The target is a DUF1893 domain-containing protein from Treponema sp., and the starting design is an 84-residue minibinder. No binder described here has been made or tested, so structures and outcomes alike are computed.

Target sequence: MNNIELAKEEFLKGNYTFVMAGEGKIITNTDKGLSPIIELIESGDDFSEYAVCDKITGRAAAFLYVLLGIEAVHAKKMAKLAIQILDRAEIKYSYDELIETVLDSEMKEIDPVELSVLRSGSAVQAINDIKSALSK

Starting design: GPEEVYEKLLEFLAEEVDDEELKEKLEELLEKIKNPKNSDELAEILEEALEFLREVFPEDSEDYREAMIKAVSFYSELVFRRNR

Here is the predicted structure of the unmutated complex.
């Protein structure tokens, strides 16, 4: 069973926001938002042999997956603009549902973190833009 | 082309707007979409469209939400077309 199938299988077992699988390990997360992914990036660990099953993948998350260097992402819901980033980085992707954008928790506005990366020209710039948006 | 995408957005918004000042803002937005040079200009286009929609529609209205989604859809098409 490959890494993406392992991540998807574990995702079904709990109430997770994402699951990562690689190198015989499983990493799970239940916290909302992008801070857990940023923590993984800043750990300095190598995730190049990992795949992710994600509840919702927006453009901001896609930039962070570029920095993680993961091999594949499957999302329950994936934003169209995330695909542009994943395609350019040659990260394999799949989804259950394609959505236009990620909305805030009240489902009324575009998620402010998505707006924070509109001008991000690189994943390195994007993580800084995301951190700034999260500190508000 | 990108002009066709924003012409459809402008036509949709013009049907919802009677205010002359808001129509001028729509026309300025349309002129910006004709030749977006880079991702910064594309970002400005979406941001200005969203600000315009907040002036036209009540904050929590379904009409606002639908228009917002359409604006993102048009923005996405421009992003994908520019990167083809």
């Amino acid at each position: 069973m490959n890494n993406i199938e392992l991540a998807k299988e574990e995702f079904l077992k709990g109430n997770y926001t994402f699951v990562m699988a690689g190198e015989g390990k499983i990493i799970t997360n239940t916290d909302k938002g992008l801070s857990p992914i940023i923590e993984l990036i800043e750990s300095g660990d190598d995730f190049s042999e990992y795949a992710v099953c994600d509840k919702i993948t927006g453009r901001a998350a896609a930039f962070l997956y570029v920095l993680l260097g993961i091999e594949a992402v499957h999302a329950k819901k994936m934003a169209k603009l995330a695909i542009q980033i994943l395609d350019r980085a040659e990260i394999k992707y799949s989804y259950d549902e394609l959505i236009e954008t990620v909305l805030d928790s009240e489902m009324k506005e575009i998620d402010p973190v998505e707006l924070s990366v509109l001008r991000s020209g690189s994943a390195v710039q994007a993580i800084n833009d995301i951190k700034s948006a999260l500190s508000k | 082309g990108p002009e066709e995408v924003y012409e459809k957005l402008l036509e949709f918004l013009a049907e919802e707007v009677d205010d002359e000042e808001l129509k001028e803002k729509l026309e300025e937005l349309l002129e910006k979409i004709k030749n977006p040079k880079n991702s910064d200009e594309l970002a400005e286009i979406l941001e200005e469209a969203l600000e315009f929609l907040r002036e036209v529609f009540p904050e929590d209205s379904e009409d606002y939400r639908e228009a917002m989604i359409k604006a993102v859809s048009f923005y996405s098409e421009l992003v994908f077309r520019r990167n083809r």

The binder sits on its third and fourth helices. Helix 3 faces the target's loop residues I110, L118 and R119. Helix 4 runs from the target's M107 and E109, past E100 and T101, to a helical patch around K80, L81 and Q84. This design is the first baseline, and any variant that improves on the baseline replaces it.

## Variant 1

The mutations are N to D at position 38, E to D at 44 and S to E at 61. Of the old residues, only E44 reaches the target, grazing R119.

This variant is predicted to bind more strongly than the baseline, and all three mutations carry forward. D44 forms a salt bridge with target R119, E61 brushes target K108, and D38 makes no lasting contact. The shorter acid probably meets the arginine better, apparently outweighing the loss of binder D60's contacts with target K108 and binder Y75's hydrogen bond to target R59.

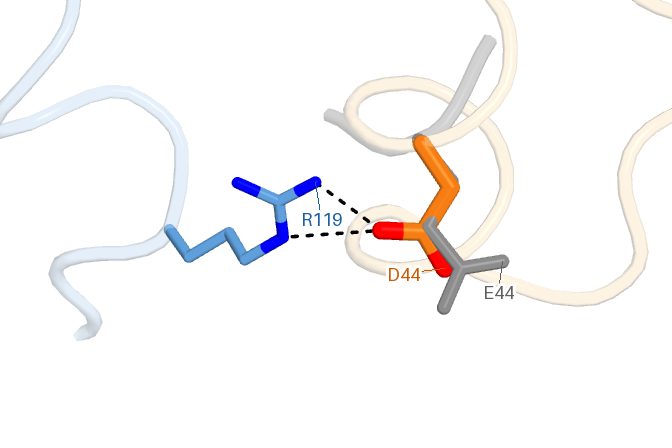
E to D at position 44 beside target R119, with the old side chain gray, the new one orange and the target's residues blue. Here and below, any dashes link polar atoms that lie close in one sampled model; the description keeps to bonds found in a majority of the models.

## Variant 2

E to N at position 47, S to P at 76 and F to D at 80 come together. E47 lies against target L118 and pairs with R119, S76 touches target L81, and F80 rests on the target's K80, I83 and Q84.

What they do to predicted binding is reduce it sharply, leaving no reliable pose. Proline probably disrupts helix 4, while the other mutations remove a charge partner and a nonpolar surface.

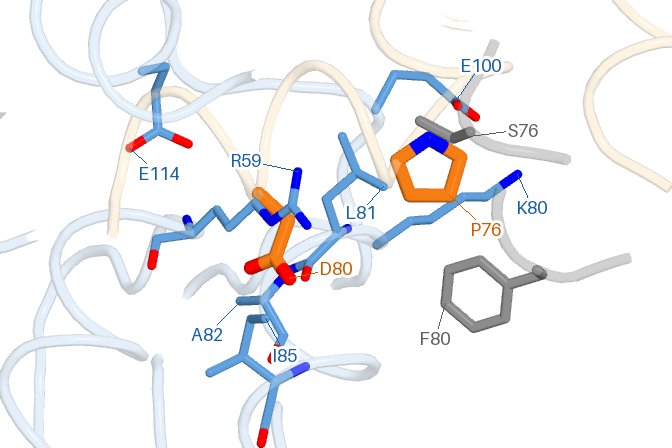
F to D at position 80 and S to P at 76, near target K80, L81 and E100.

## Variant 3

The mutations are Y to H at position 64 and S to A at 73. Y64 both hydrogen-bonds to and lies against target E109, and S73 does the same with target E100.

Think of the pair as a large downgrade to predicted binding. H64 keeps the hydrogen bond but loses the packing, A73 keeps only the packing, and binder E47 leaves target L118. The smaller ring may cover E109 too poorly.

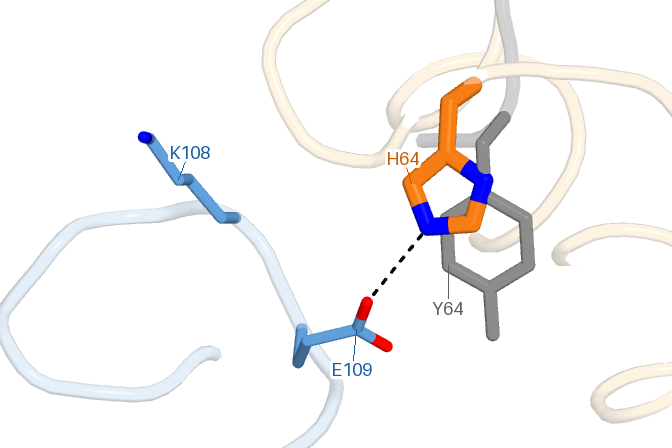
Y to H at position 64, with target K108 and E109.

## Variant 4

Next come E to I at position 47, which contacts target L118 and R119, and F to M at 80, which contacts target K80, I83 and Q84.

The pair weakens modelled binding. I47 still meets L118 but cannot form the salt bridge, and M80 only skims target K80. Binder N83 gains contact with target Q84, seemingly too little to compensate.

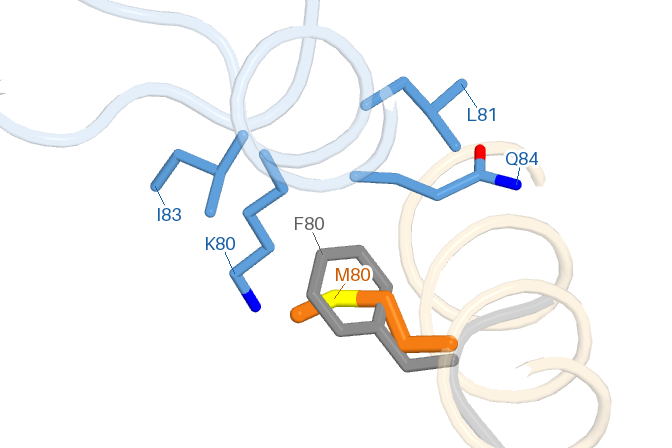
F to M at position 80, with target K80, L81, I83 and Q84.

## Variant 5

The mutations are L to F at position 46, which rests on target L118, and S to N at 76, which rests on target L81.

The computed verdict is beneficial, and both join the baseline. F46 spans target I110 and L118. N76 keeps L81 and hydrogen-bonds to both the backbone and side chain of target E100. Binder E61 also pairs with target K108, amid small packing shifts elsewhere. Wider nonpolar coverage and the amide's bonds could each contribute.

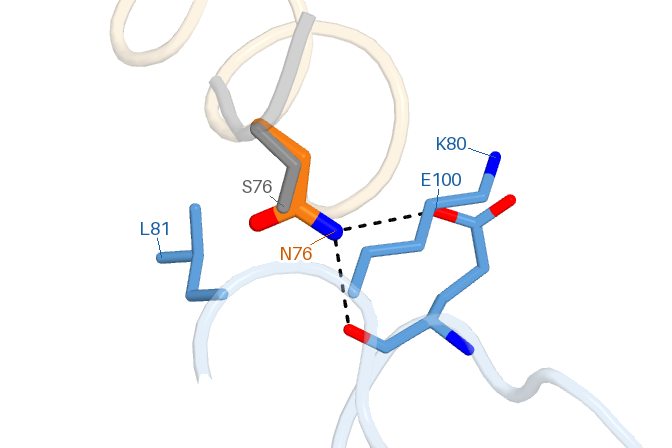
S to N at position 76, with target K80, L81 and E100.

## Variant 6

This variant has R to P at position 65, S to G at 73 and F to Y at 80. R65 hydrogen-bonds to the backbone of target M107, S73 now barely reaches target E100, and F80 covers target K80, L81 and Q84.

The expected effect on affinity is severely detrimental, and no convincing complex forms. Proline cannot supply arginine's hydrogen bond, and proline and glycine both tend to destabilize helices.

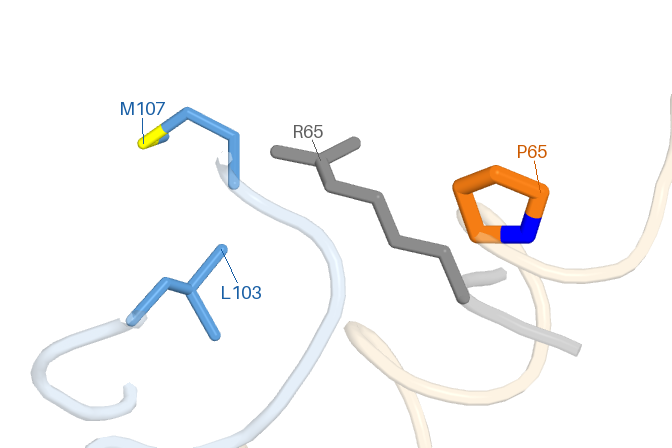
R to P at position 65, with target L103 and M107.

## Variant 7

The mutations are E to Y at position 47, R to S at 54 and F to S at 80. E47 and R54 form salt bridges with target R119 and E109 respectively, and F80 sits on the patch around target L81.

This is predicted to be a far weaker binder, with no dependable placement. Giving up both charge pairs and a large nonpolar side chain probably undermines the whole interface.

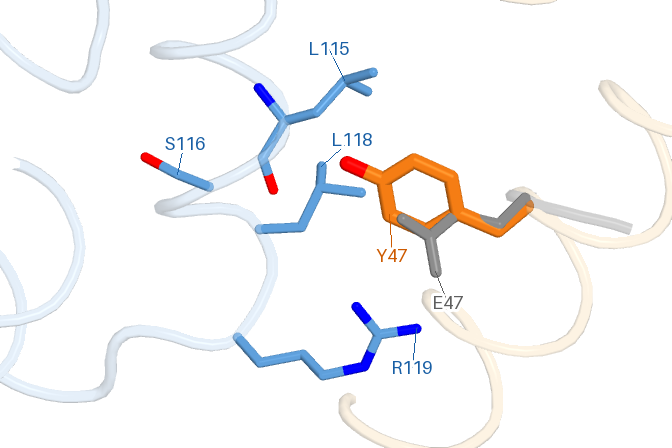
E to Y at position 47, near target L115, L118 and R119.

## Variant 8

Here the mutations are M to L at position 68, S to A at 73 and F to L at 80. M68 contacts target L103, E109 and I110, S73 grazes target E100, and F80 covers target K80, L81 and Q84.

What they do to predicted binding is improve it, so all three are kept. L68 holds E109 and I110, A73 settles against E100, and L80 holds K80 and L81. Binder E77 gains a salt bridge with target K80 and binder N83 a hydrogen bond to target Q84, although binder Y75 leaves L81. The smaller leucine at 80 may let its polar neighbours approach. Alanine at 73 also appeared in variant 3, but there it replaced a hydrogen-bonding serine and came with H64.

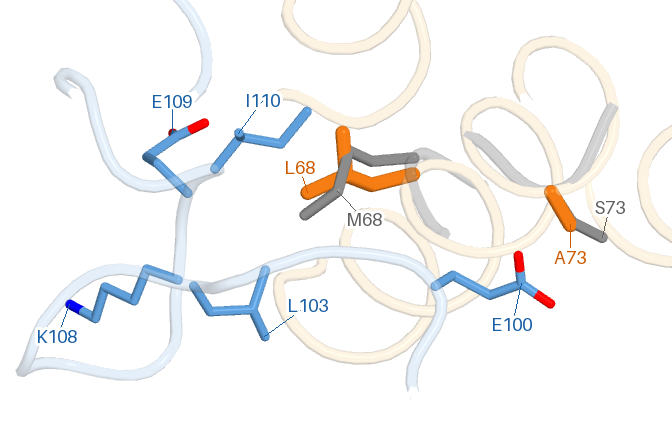
M to L at position 68 and S to A at 73, with target E100, L103, E109 and I110.

## Variant 9

The mutations are R to K at position 54, F to K at 57 and N to L at 83. R54 pairs with target E109, F57 has no stable target contact, and N83 touches and hydrogen-bonds to target Q84.

Think of this as a major downgrade in the predictions, with no trustworthy pose. Leucine cannot hydrogen-bond through its side chain, and losing F57 might disturb the binder's own core.

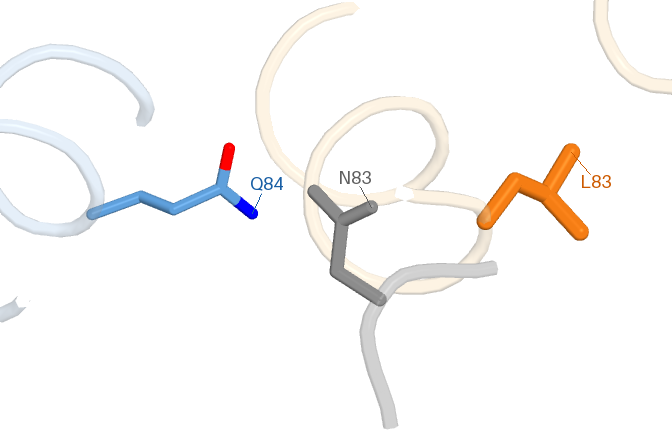
N to L at position 83, beside target Q84.

## Variant 10

F to I at position 12, A to V at 43 and D to S at 60 are combined. Only A43 has a steady target contact, against R119.

The set greatly weakens modelled binding, and the pose becomes uncertain. The contacts explain little, though valine may crowd R119 or the change in helix 1 may loosen the fold.

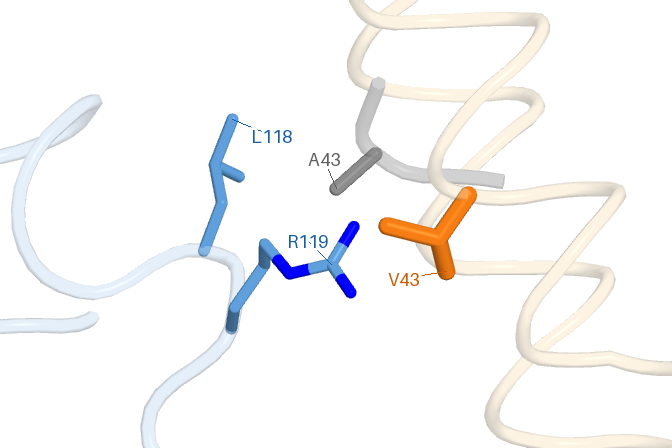
A to V at position 43, with target L118 and R119.

## Variant 11

The mutations are A to M at position 43, Y to H at 64 and N to Y at 76. A43 touches target R119, Y64 engages target E109, and N76 links target L81 and E100.

The computed verdict is strongly detrimental, with no credible complex. Tyrosine is unlikely to reproduce the amide's bonds to E100, and H64 may again cover E109 poorly.

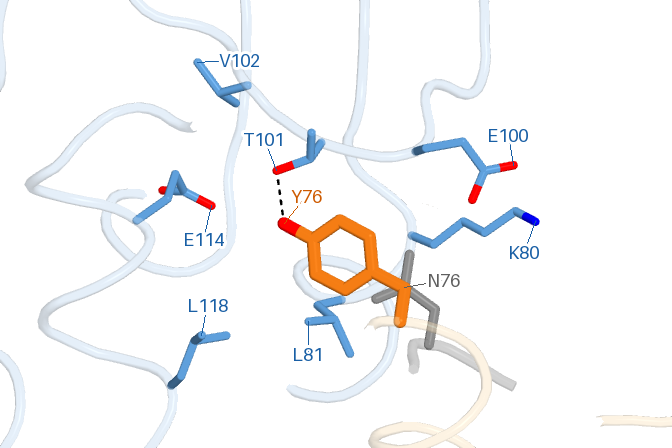
N to Y at position 76, near target L81, E100 and T101.

## Variant 12

This variant has E to W at position 47, N to E at 76 and N to T at 83. The old residues make polar contacts with target R119, E100 and Q84 respectively.

The expected effect on affinity is a steep loss, and the binder finds no secure placement. Tryptophan forfeits the salt bridge, and glutamate at 76 would put a negative charge beside the acidic E100.

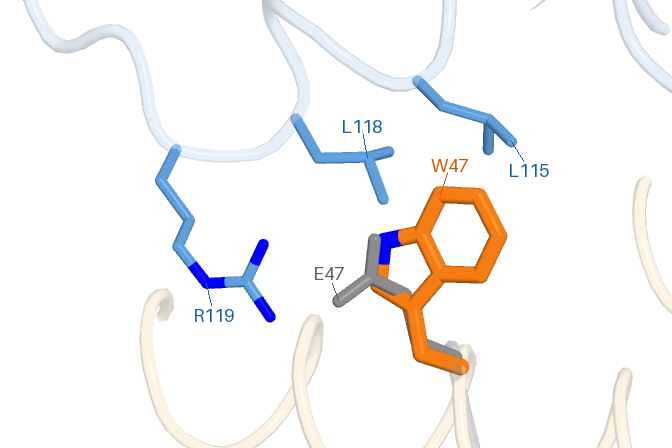
E to W at position 47, with target L115, L118 and R119.

## Variant 13

The mutations are E to Q at position 61, R to K at 65 and N to Q at 76. E61 now only brushes target K108, R65 bonds to the backbone of target M107, and N76 touches target L81 and bonds to E100.

The variant is predicted to bind much more weakly. Q61 leans on K108 and K65 keeps the backbone bond, but Q76 lies against target K80 and L81 without bonding to E100. Binder A73 also leaves E100, and binder N83 loses its hydrogen bond. The longer amide probably misses the geometry that suits asparagine.

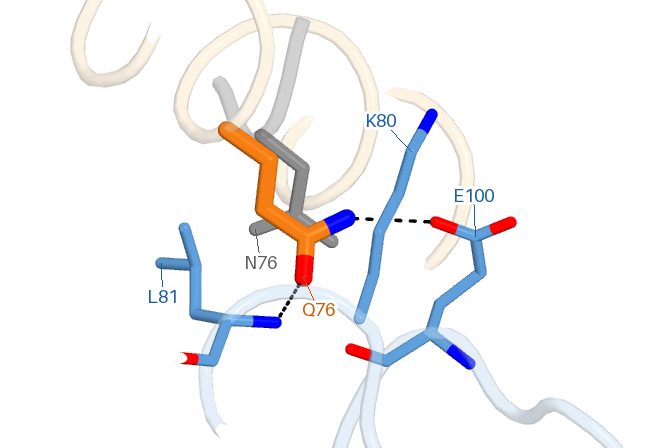
N to Q at position 76, with target K80, L81 and E100.

## Variant 14

Next are A to P at position 43, E to G at 47 and V to N at 72. A43 and E47 serve the target's L118–R119 loop, and V72 nestles among target E100, T101 and I110.

They reduce predicted binding drastically. The binder adopts a different pose, with P43 on target K108, N72 on target I110 and L115, and G47 making no lasting contact. Proline and glycine may unsettle helix 3, and asparagine probably suits valine's partly nonpolar site poorly.

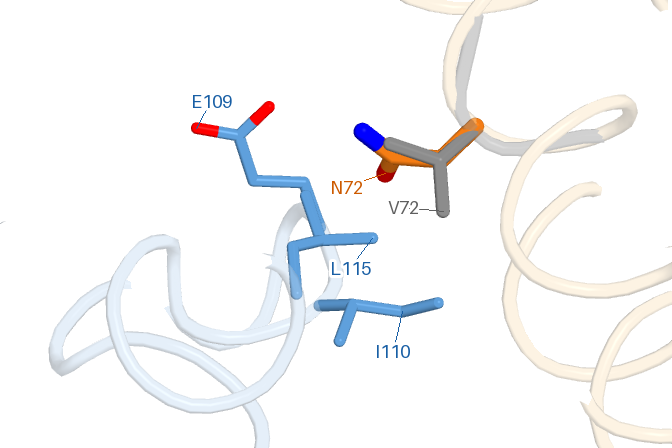
V to N at position 72, with target E109, I110 and L115.

## Variant 15

The mutations are K to E at position 32, A to V at 43 and D to E at 44. K32 has no steady target contact, while A43 touches target R119 and D44 pairs with it.

Think of these as a large downgrade to expected binding, without a reliable pose. Glutamate at 44 hardly reached R119 in the starting design, and valine may again be too bulky next door.

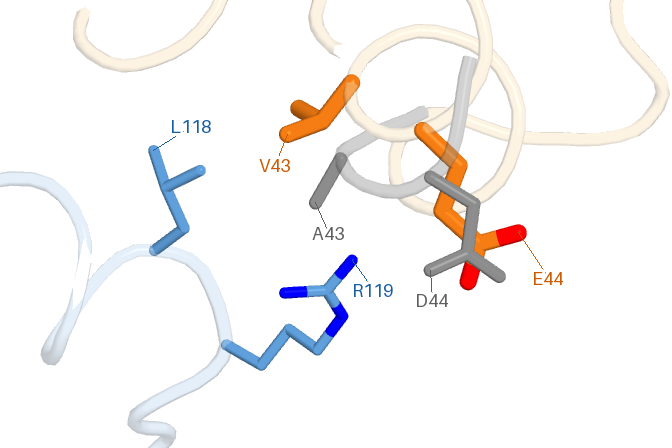
A to V at position 43 and D to E at 44, with target L118 and R119.

## Variant 16

A to N at position 43, R to M at 54 and E to T at 61 alter residues that respectively touch target R119, pair with E109 and graze K108.

The combination weakens modelled binding severely, and no clear pose emerges. Methionine cannot form the salt bridge, and asparagine may crowd the space alanine occupies.

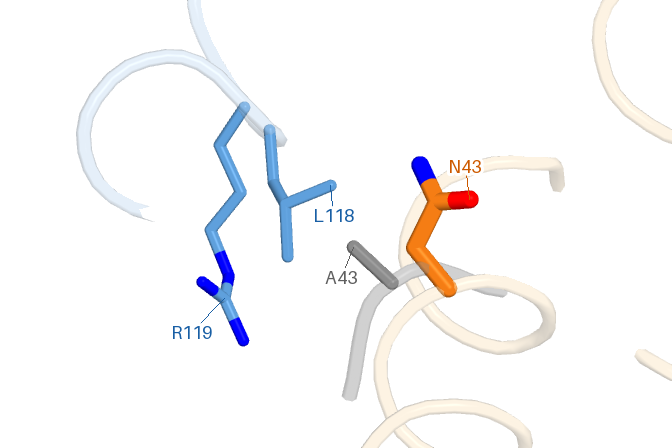
A to N at position 43, with target L118 and R119.

## Variant 17

The mutations are K to G at position 34, Y to H at 64 and I to L at 69. K34 has no stable target contact, Y64 engages target E109, and I69 rests on target E100 and L103.

The computed verdict is heavily detrimental. The pose shifts, none of the new residues holds the target, and the binder's E77, L80 and N83 lose interactions too. Every variant with H64 has fared poorly, which suggests the tyrosine matters, though it never changed alone.

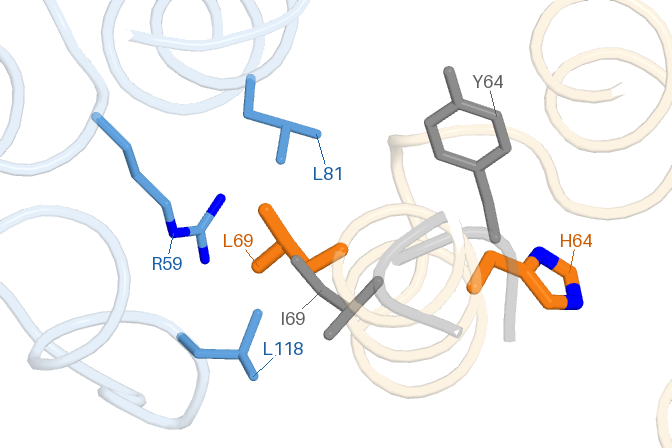
I to L at position 69 and Y to H at 64, with target R59, L81 and L118.

## Variant 18

This variant has Y to T at position 64, A to F at 73 and L to M at 80. Y64 engages target E109, A73 touches target E100, and L80 lies on target K80 and L81.

The expected effect on affinity is sharply detrimental, with no convincing complex. Threonine is probably too short to replace tyrosine, and phenylalanine too large for the gap beside E100.

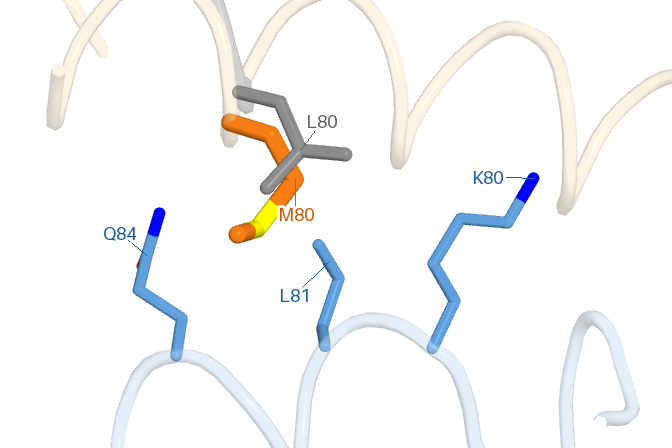
L to M at position 80, with target K80, L81 and Q84.

## Variant 19

The mutations are D to M at position 40, R to K at 65 and A to L at 73. D40 skims target R119, R65 bonds to the backbone of target M107, and A73 touches target E100.

This is predicted to be a much weaker binder, and its placement is unresolved. Lysine kept the backbone bond in variant 13, so crowding by L73 or the lost acid near R119 may matter more.

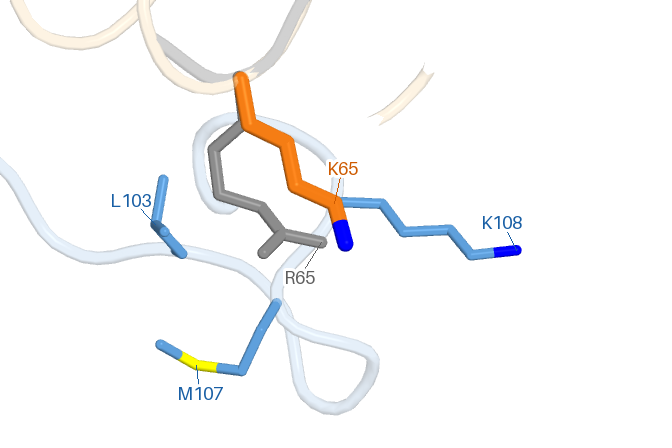
R to K at position 65, with target L103, M107 and K108.

## What the target wants

The best design is variant 8, which also carries the mutations of variants 1 and 5. It has a confidently modelled interface and is predicted to bind far better than the start.

Final design: GPEEVYEKLLEFLAEEVDDEELKEKLEELLEKIKNPKDSDELADIFEEALEFLREVFPEDEEDYREALIKAVAFYNELVLRRNR

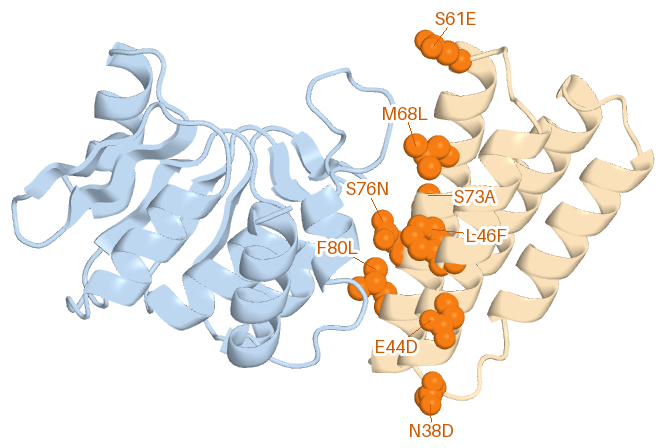
The whole final complex, with the target pale blue, the binder pale orange and side chains that differ from the start as orange spheres.

Because mutations always came in groups, each position's preference is an inference. The predictions favor a nonpolar centre, with binder F46, L50, L68, V72 and Y75 covering target I110 and L118, and binder V79 and L80 covering target L81. Around it they favor complementary charges: binder D44 and E47 for target R119, binder R54 for target E109, and binder E77 for target K80.

They also favor well-fitted hydrogen bonds, from binder Y64 to target E109, R65 to the target's M107 backbone, N76 to target E100 and N83 to target Q84. Size seems to matter as much as chemistry, with alanine preferred at 43 and 73, aspartate over glutamate at 44, and asparagine over glutamine at 76. The predictions argue against adding bulk at 43, 73 or 76, removing the charge at 47 or 54, shrinking Y64, and putting proline or glycine into the two contact helices.